Mutations of an antibody Fv against the ATP synthase epsilon chain

Target, the ATP synthase epsilon chain from Eubacteriales: MATFHLKIIAYDKIFYDDEAVSIVLPAVDGEIQIMANHEEYVIALKEGEVRITTPDGKMIPAVCGSGFVEVSSDNQVEVLVDTIERPEEIDVRRAREAKERVEERMRQHQSKMEYHRNAASLARAMARLKEANKYRH

Starting Fv, with heavy (HC) and light (LC) chains each numbered sequentially: VH: QVQLVQSGGGVVQPGRSLKLSCLASGYNFNAKLMNWVKQRPGRGLEWIGRIIPQYGELHYNQDFKDRFTISRDKSKNTLYLQMNSLRPEDTAVYYCARQKLLTLYDWGQGTLVTVSS VL: DIQMTQSPSTLSASVGDRVTITCKASENIINRLSWYQQKPGKAPKLLIYGVSNLQTGVPSRFSGSGSGTDFTLTISSLQPDDFATYYCGQDSFRSSTFGQGTKVEVK

Co-folded model of the target and the binder:
Amino acid sequence: MATFHLKIIAYDKIFYDDEAVSIVLPAVDGEIQIMANHEEYVIALKEGEVRITTPDGKMIPAVCGSGFVEVSSDNQVEVLVDTIERPEEIDVRRAREAKERVEERMRQHQSKMEYHRNAASLARAMARLKEANKYRH
Amino acid sequence: QVQLVQSGGGVVQPGRSLKLSCLASGYNFNAKLMNWVKQRPGRGLEWIGRIIPQYGELHYNQDFKDRFTISRDKSKNTLYLQMNSLRPEDTAVYYCARQKLLTLYDWGQGTLVTVSS
Amino acid sequence: DIQMTQSPSTLSASVGDRVTITCKASENIINRLSWYQQKPGKAPKLLIYGVSNLQTGVPSRFSGSGSGTDFTLTISSLQPDDFATYYCGQDSFRSSTFGQGTKVEVK
Repeated sequence: MATFHLKIIAYDKIFYDDEAVSIVLPAVDGEIQIMANHEEYVIALKEGEVRITTPDGKMIPAVCGSGFVEVSSDNQVEVLVDTIERPEEIDVRRAREAKERVEERMRQHQSKMEYHRNAASLARAMARLKEANKYRH
Repeated sequence: QVQLVQSGGGVVQPGRSLKLSCLASGYNFNAKLMNWVKQRPGRGLEWIGRIIPQYGELHYNQDFKDRFTISRDKSKNTLYLQMNSLRPEDTAVYYCARQKLLTLYDWGQGTLVTVSS
Repeated sequence: DIQMTQSPSTLSASVGDRVTITCKASENIINRLSWYQQKPGKAPKLLIYGVSNLQTGVPSRFSGSGSGTDFTLTISSLQPDDFATYYCGQDSFRSSTFGQGTKVEVK
């Protein structure tokens, strides 16, 4: 199948910079699919799901924030968004944030009873983080 | 091939308004982000803002947001900068620029605005 | 806001010299860095985009390097046409910012 060069850029990282067969994006007026073509356009994006199909047939899922996509006549597609994360990155970040909130409460002020509650909460957060790490390959 | 031809500058008194134009050709005007950049005499470049012409979505440097407005006319392939309540420190050359691949790739020739009593 | 700081502000050089200009970002911009050349009375001209990619028509004596927060423009052998002011700039989704400029003057 025909390919195009896809670059996906968030505020803090380059998420993808390689060949692609297609990308599905959350346009403000509905989900769109972009494939290789010669027509130029810019489309505004809202928060939502992203799906990239690579030349070897693999599908890369992600969730993005607001932004836009630029399709150029020289077979390039550029996506600029506030944020973009793979599903496993979201799970790890949420687990880390939950752990940090519990650790902050434990540092502030605690009775013996509150300490045991917070230790259990921390153990649950650590278990979620360990489970999330299973998706990192 | 890409051309950005600017007009609308001049000498104005403080407190007045002025509207600058940037006529684009050689590409699909609606398919690229467009920017305005200010350069005071003997000074560096200062970004004013950008627009997505297809949708009219705008991003501004906060220093300009209250007095300057970016707009366009899609049918005329023209970008505008409306400048209100002009001050002497607004004396500058103003450039329009086409953004491509995260870069200000093509620039207009610049328009001089002089604000003086 | 991302601040871009260039050094030096002014540089005196002779034809044939190797010229190096640096640009520092106040936070990690990965490789969203461009270099522009401006001659008196003219609009800026794109030289380099994405840190190290030469724009079409730019002589190979120009090169760019760096990543993260620290970036360099190099002119390997200065030519008479290269006396100008140079700006670095970063472009993010919602804003653009420029360094204050480096003027390269005849010694």

All structures were modeled, and all effects on binding were estimated from them without experimental testing.

Candidate 1. The LC F93R variant was predicted to bind about as well as the baseline, the starting Fv. In CDR-L3, LC F93 had packed against target S66, G67, F68, L80 and D82. Arginine kept the first three, hydrogen-bonded to the S66 backbone and formed a salt bridge with D82, but let go of L80. The polar gains may have only offset the lost hydrophobic contact. The mutation was not kept.

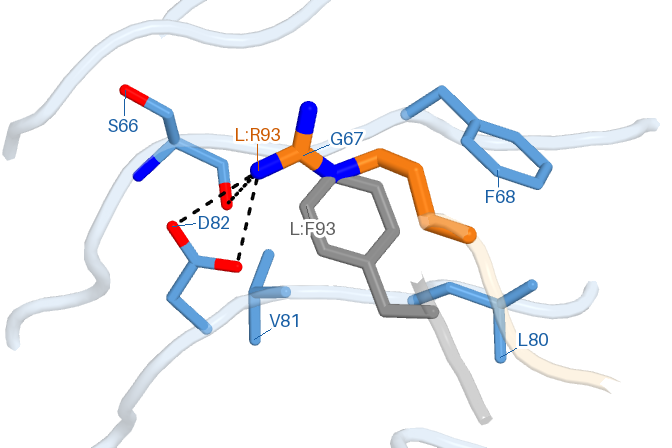
LC F93R, with the old side chain in gray, the new one in orange, and target residues including S66, L80 and D82 in blue. Dashes in these pictures mark polar contacts in a single prediction; the discussion ignores those that don't recur across predictions.

Candidate 2. HC L33Y sharply reduced predicted binding relative to the baseline. The leucine, in CDR-H1, had rested against F68 on a target strand. The tyrosine variant could not be placed reliably on the target, so crowding by the larger ring was only a possible explanation. Leucine stayed.

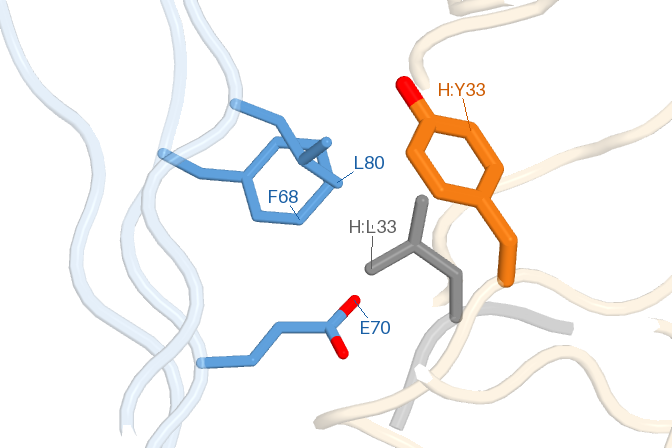
HC L33Y beside target F68, E70 and L80.

Candidate 3. For HC I52F, the predicted outcome was a large loss of affinity. HC I52, in CDR-H2, had contacted target V42 and F68. Phenylalanine preserved the hydrophobic character but gave no dependable model of the complex, which suggested a problem of size or shape. It was discarded.

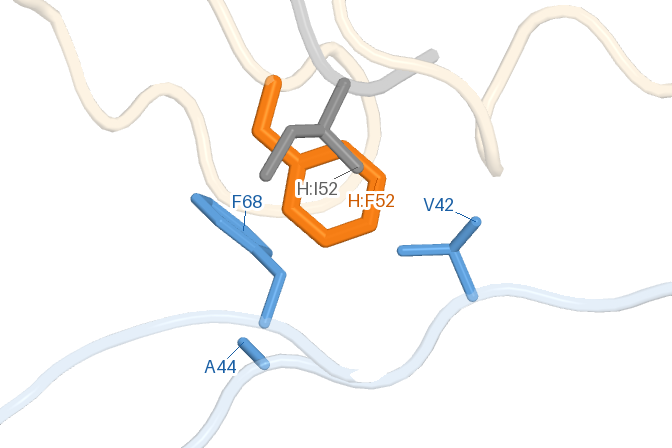
HC I52F with target V42, A44 and F68.

Candidate 4. In the model, HC L33D appeared to leave the Fv much worse at binding. No binding mode was well defined. Aspartate was probably a poor substitute for leucine against target F68, since a carboxylate gives up favorable hydration when buried beside a nonpolar ring. The baseline was unchanged.

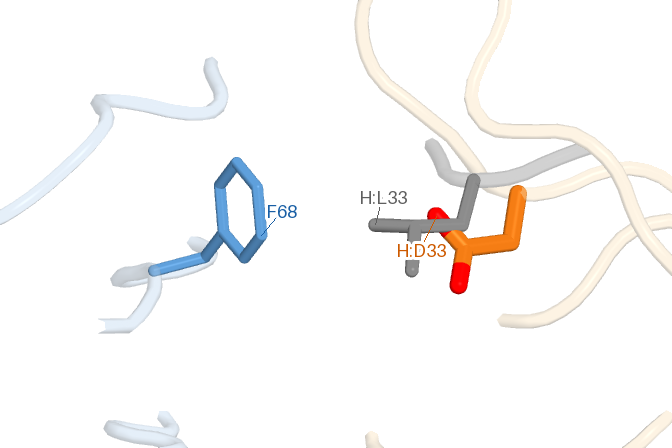
HC L33D next to target F68.

Candidate 5. The LC F93V variant was a stronger predicted binder than the baseline. Valine gave up the ring's contacts with target S66 and F68, retained G67, L80 and D82, and added V81. A short, branched side chain seemed to fit this stretch of strand and loop more closely. LC F93V was carried into the baseline.

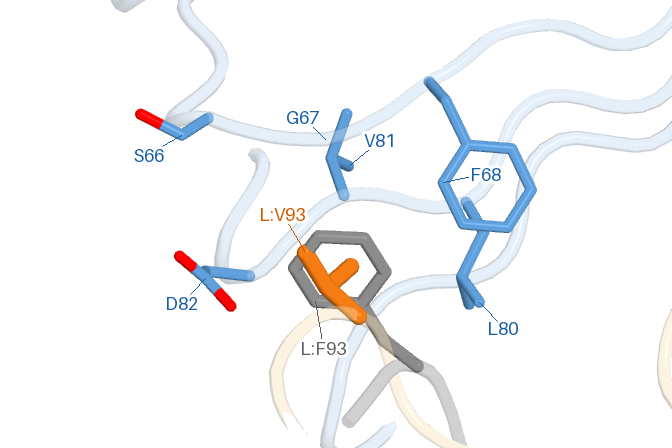
LC F93V among target G67, F68, L80, V81 and D82.

Candidate 6. HC L33Y, now on the baseline carrying LC V93, greatly reduced modeled binding. Leucine had still been touching target F68, and the tyrosine variant again lacked a trustworthy placement. The light-chain change evidently had not made tyrosine acceptable here, and leucine was retained.

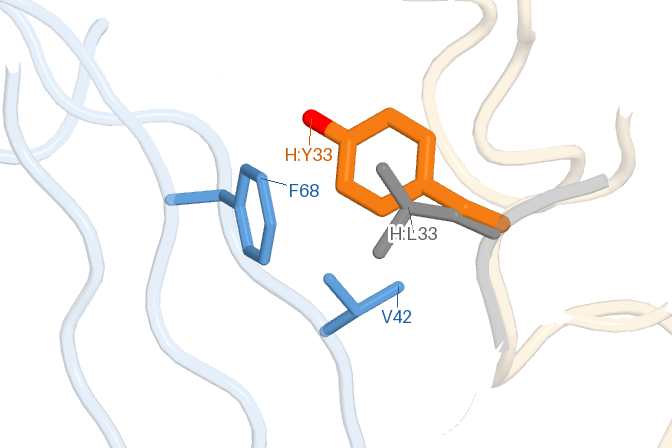
HC L33Y laid onto the earlier design's pose, with target V42 and F68.

Candidate 7. For HC I52L, the prediction was essentially no change in affinity. In this baseline, isoleucine contacted only target A44, whereas leucine also reached V42, I43 and F68. Elsewhere, HC A31 gained a backbone-to-backbone hydrogen bond with target V42, and HC K32 a salt bridge with target E40. The contacts did not explain why these additions brought no benefit. Isoleucine stayed.

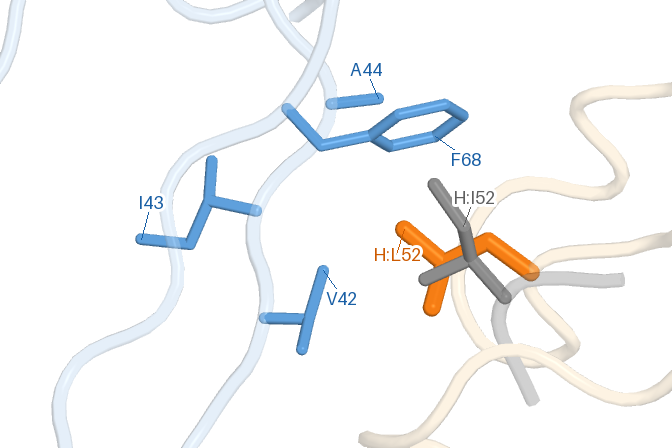
HC I52L alongside target V42, I43, A44 and F68.

Candidate 8. As modeled, HC L102W left the Fv worse at binding the target. At this CDR-H3 position, tryptophan met the same target residues as leucine, I9 and L80, while LC V93 lost its contact with target D82. The bulky indole found no new partner and may have disturbed the neighboring light-chain fit. It was dropped.

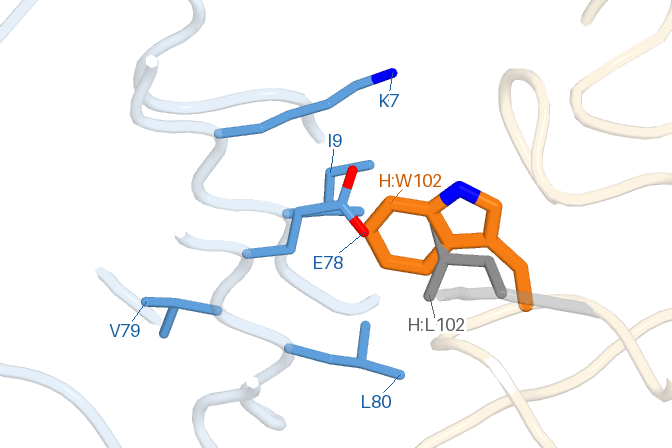
HC L102W near target I9, E78 and L80.

Candidate 9. The LC I30D variant was predicted to be a far weaker binder than the baseline. In CDR-L1, isoleucine had lain against target D12, K13 and I14. The variant's position on the target was too uncertain to assign contacts. Lost nonpolar packing and repulsion from target D12 were both plausible causes. The mutation was not adopted.

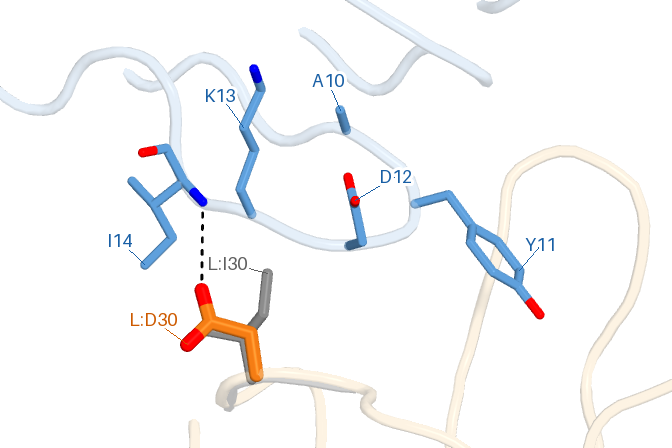
LC I30D with target D12, K13 and I14.

Candidate 10. HC L102I improved computed binding relative to the baseline. Leucine had packed against target I9 and L80, whereas isoleucine only grazed I9, and HC K32 gained a salt bridge with target E40. The thinner local contact did not account for the gain, though moving the branch closer to the backbone may have let the Fv settle differently. HC L102I joined LC F93V in the baseline.

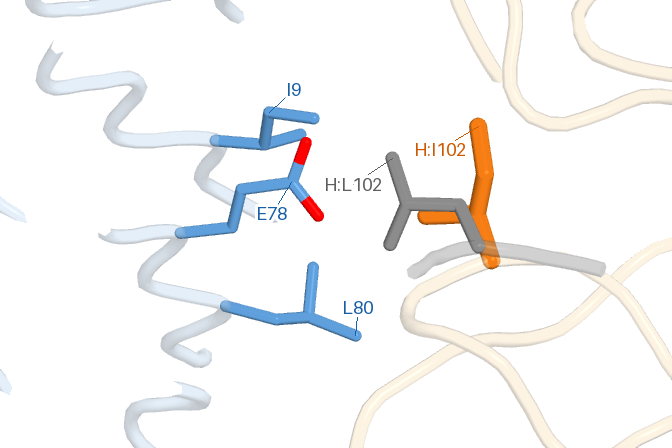
HC L102I beside target I9, E78 and L80.

Candidate 11. For HC I52L on the updated baseline, the predicted outcome was a loss of affinity. Leucine exchanged isoleucine's contact with target A44 for V42 and F68, and HC A31 lost its packing against target E40. The same mutation had been neutral in candidate 7, so its effect seemed to depend on the rest of the interface. It was set aside.

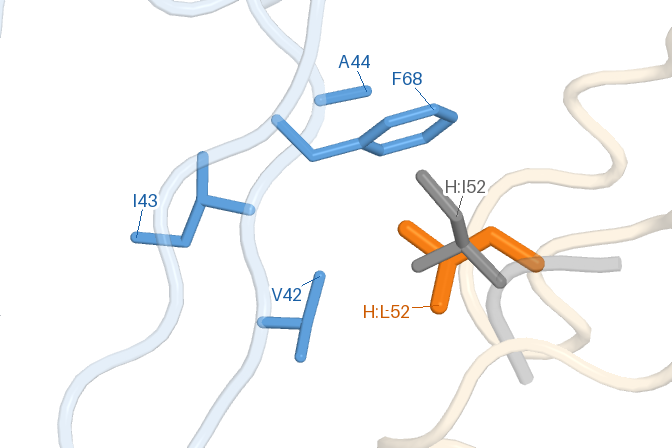
HC I52L with target V42, I43, A44 and F68.

Candidate 12. In the model, LC S92P appeared to make the Fv a poorer binder. This CDR-L3 serine had only brushed target L80, and proline made no lasting target contact. In CDR-L1, LC E27 lost its hydrogen bond to target Y11, and LC R32 its packing against target I9. Proline's constrained backbone may have reshaped one loop and displaced its neighbor. Serine was kept.

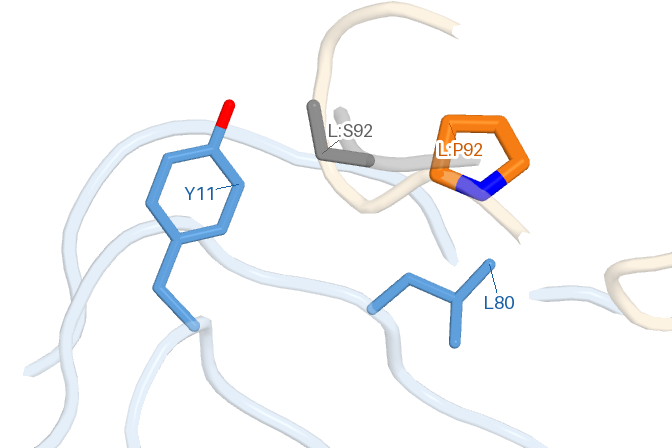
LC S92P near target Y11 and L80.

Candidate 13. The LC V93M variant was a much weaker predicted binder than the baseline. Methionine kept target G67 and L80 but traded V81 and D82 for S66 and F68, resembling the original phenylalanine. The salt bridge from HC K32 to target E40 and the contact of HC I52 with target A44 also disappeared. The longer side chain may have shifted the whole Fv. Valine remained.

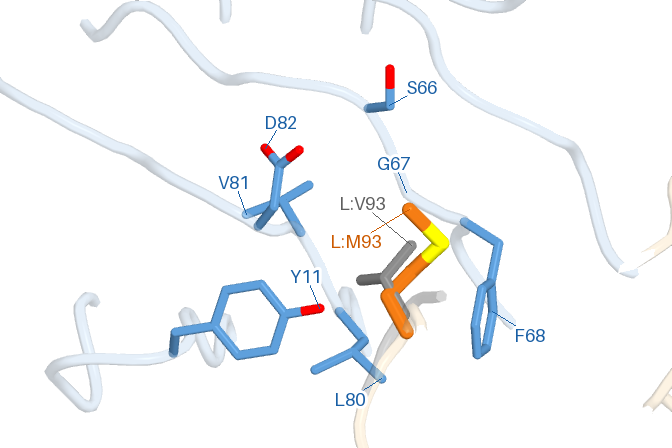
LC V93M among target S66, G67, F68, L80, V81 and D82.

Candidate 14. HC L101F greatly improved predicted binding over the baseline. In CDR-H3, leucine had contacted target F68 and E78 and made a backbone hydrogen bond to E70. Phenylalanine preserved all of these and added target I9, V79 and L80. Its broad ring apparently covered a hydrophobic patch spanning several strands that leucine had only partly filled. The mutation entered the baseline.

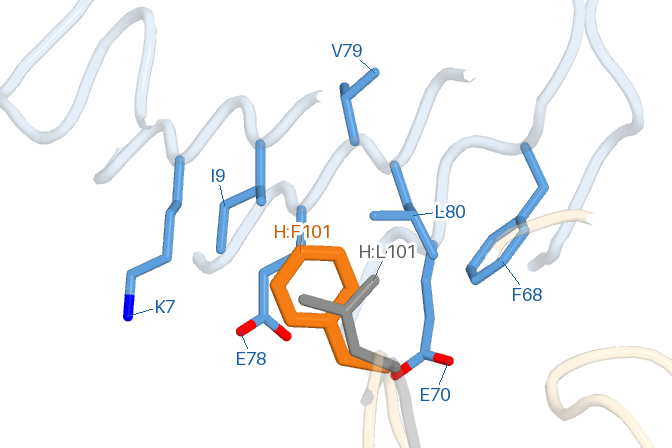
HC L101F with target I9, F68, E70, E78, V79 and L80.

Candidate 15. For HC F101I, the computed outcome was a loss of affinity. Isoleucine held on to target F68, E78 and L80 and the backbone hydrogen bond to E70, but lost I9 and V79. HC I102 picked up a contact with target I9, apparently too little to compensate. This supported the idea that the ring's reach mattered, and phenylalanine was retained.

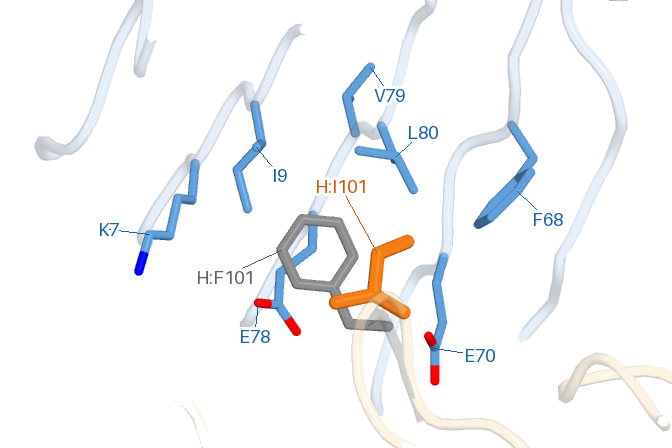
HC F101I beside target I9, F68, E78, V79 and L80.

Candidate 16. As modeled, LC R94S left the Fv about as good at binding as before. The CDR-L3 arginine had formed a salt bridge with target D82, while serine had no persistent partner on the target. The bridge seemed to contribute little, as is common when ion pairs compete with water. The baseline stood.

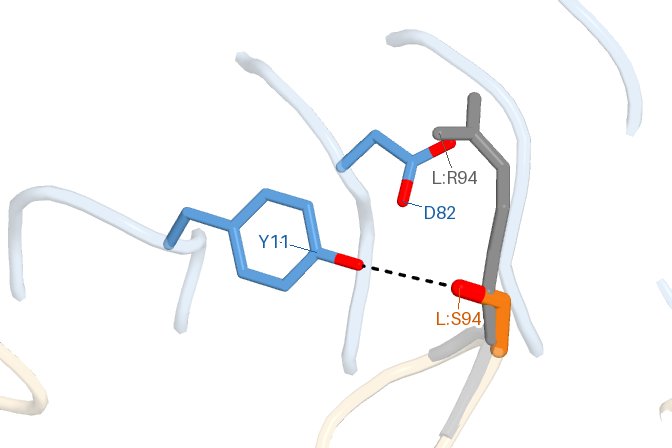
LC R94S near target Y11 and D82.

Candidate 17. The LC R94K variant was essentially no different from the baseline in predicted binding. Lysine kept the positive charge, but the salt bridge with target D82 gave way to a backbone hydrogen bond with target Y11. Together with the serine result, this suggested a tolerant position. Arginine was left in place.

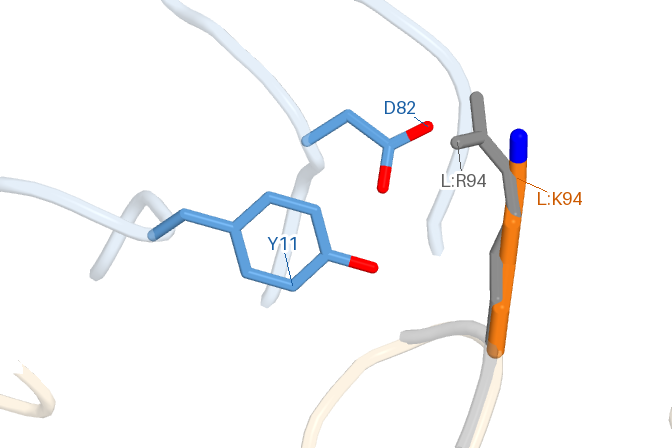
LC R94K with target Y11 and D82.

The best design overall was LC F93V + HC L102I + HC L101F. It was predicted to bind far better than the starting Fv, and its interface was modeled with confidence.

Final sequence: VH: QVQLVQSGGGVVQPGRSLKLSCLASGYNFNAKLMNWVKQRPGRGLEWIGRIIPQYGELHYNQDFKDRFTISRDKSKNTLYLQMNSLRPEDTAVYYCARQKFITLYDWGQGTLVTVSS VL: DIQMTQSPSTLSASVGDRVTITCKASENIINRLSWYQQKPGKAPKLLIYGVSNLQTGVPSRFSGSGSGTDFTLTISSLQPDDFATYYCGQDSVRSSTFGQGTKVEVK

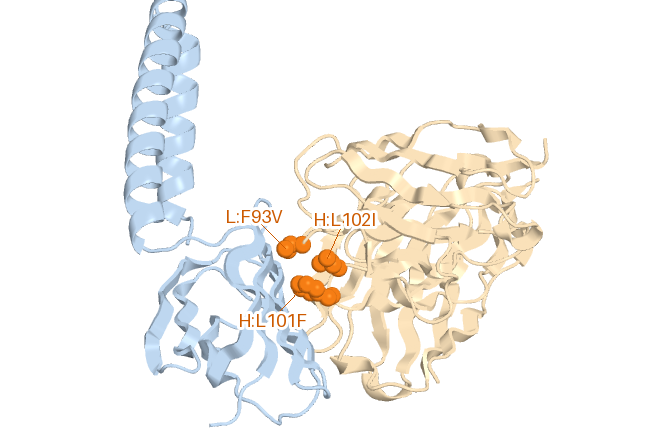
The whole final complex, with the target in pale blue, the binder in pale orange, and the side chains of LC V93, HC F101 and HC I102 as orange spheres.

Against this target, the predictions favored closely fitted nonpolar side chains over the strand surface formed by I9, F68 and L80. HC 101 did best with phenylalanine, which spanned that patch, while neighboring HC 102 preferred isoleucine to leucine, and leucine to tryptophan. LC 93 favored a compact valine against target G67, L80, V81 and D82 over the longer phenylalanine, arginine or methionine.

Around that core, the predictions favored keeping aliphatic residues: HC L33 against target V42 and F68, HC I52 against target V42 and A44, and LC I30 against target D12 to I14. They argued against aspartate at HC 33 or LC 30, tyrosine at HC 33, phenylalanine at HC 52 and proline at LC 92. The final model also held a salt bridge from HC K32 to target E70 and hydrogen bonds from LC E27 and LC R32 to target Y11, but those positions were never mutated, and the salt bridge at LC 94 appeared dispensable. Extra contacts alone did not reliably improve predicted binding, and the shape of each side chain seemed to matter more.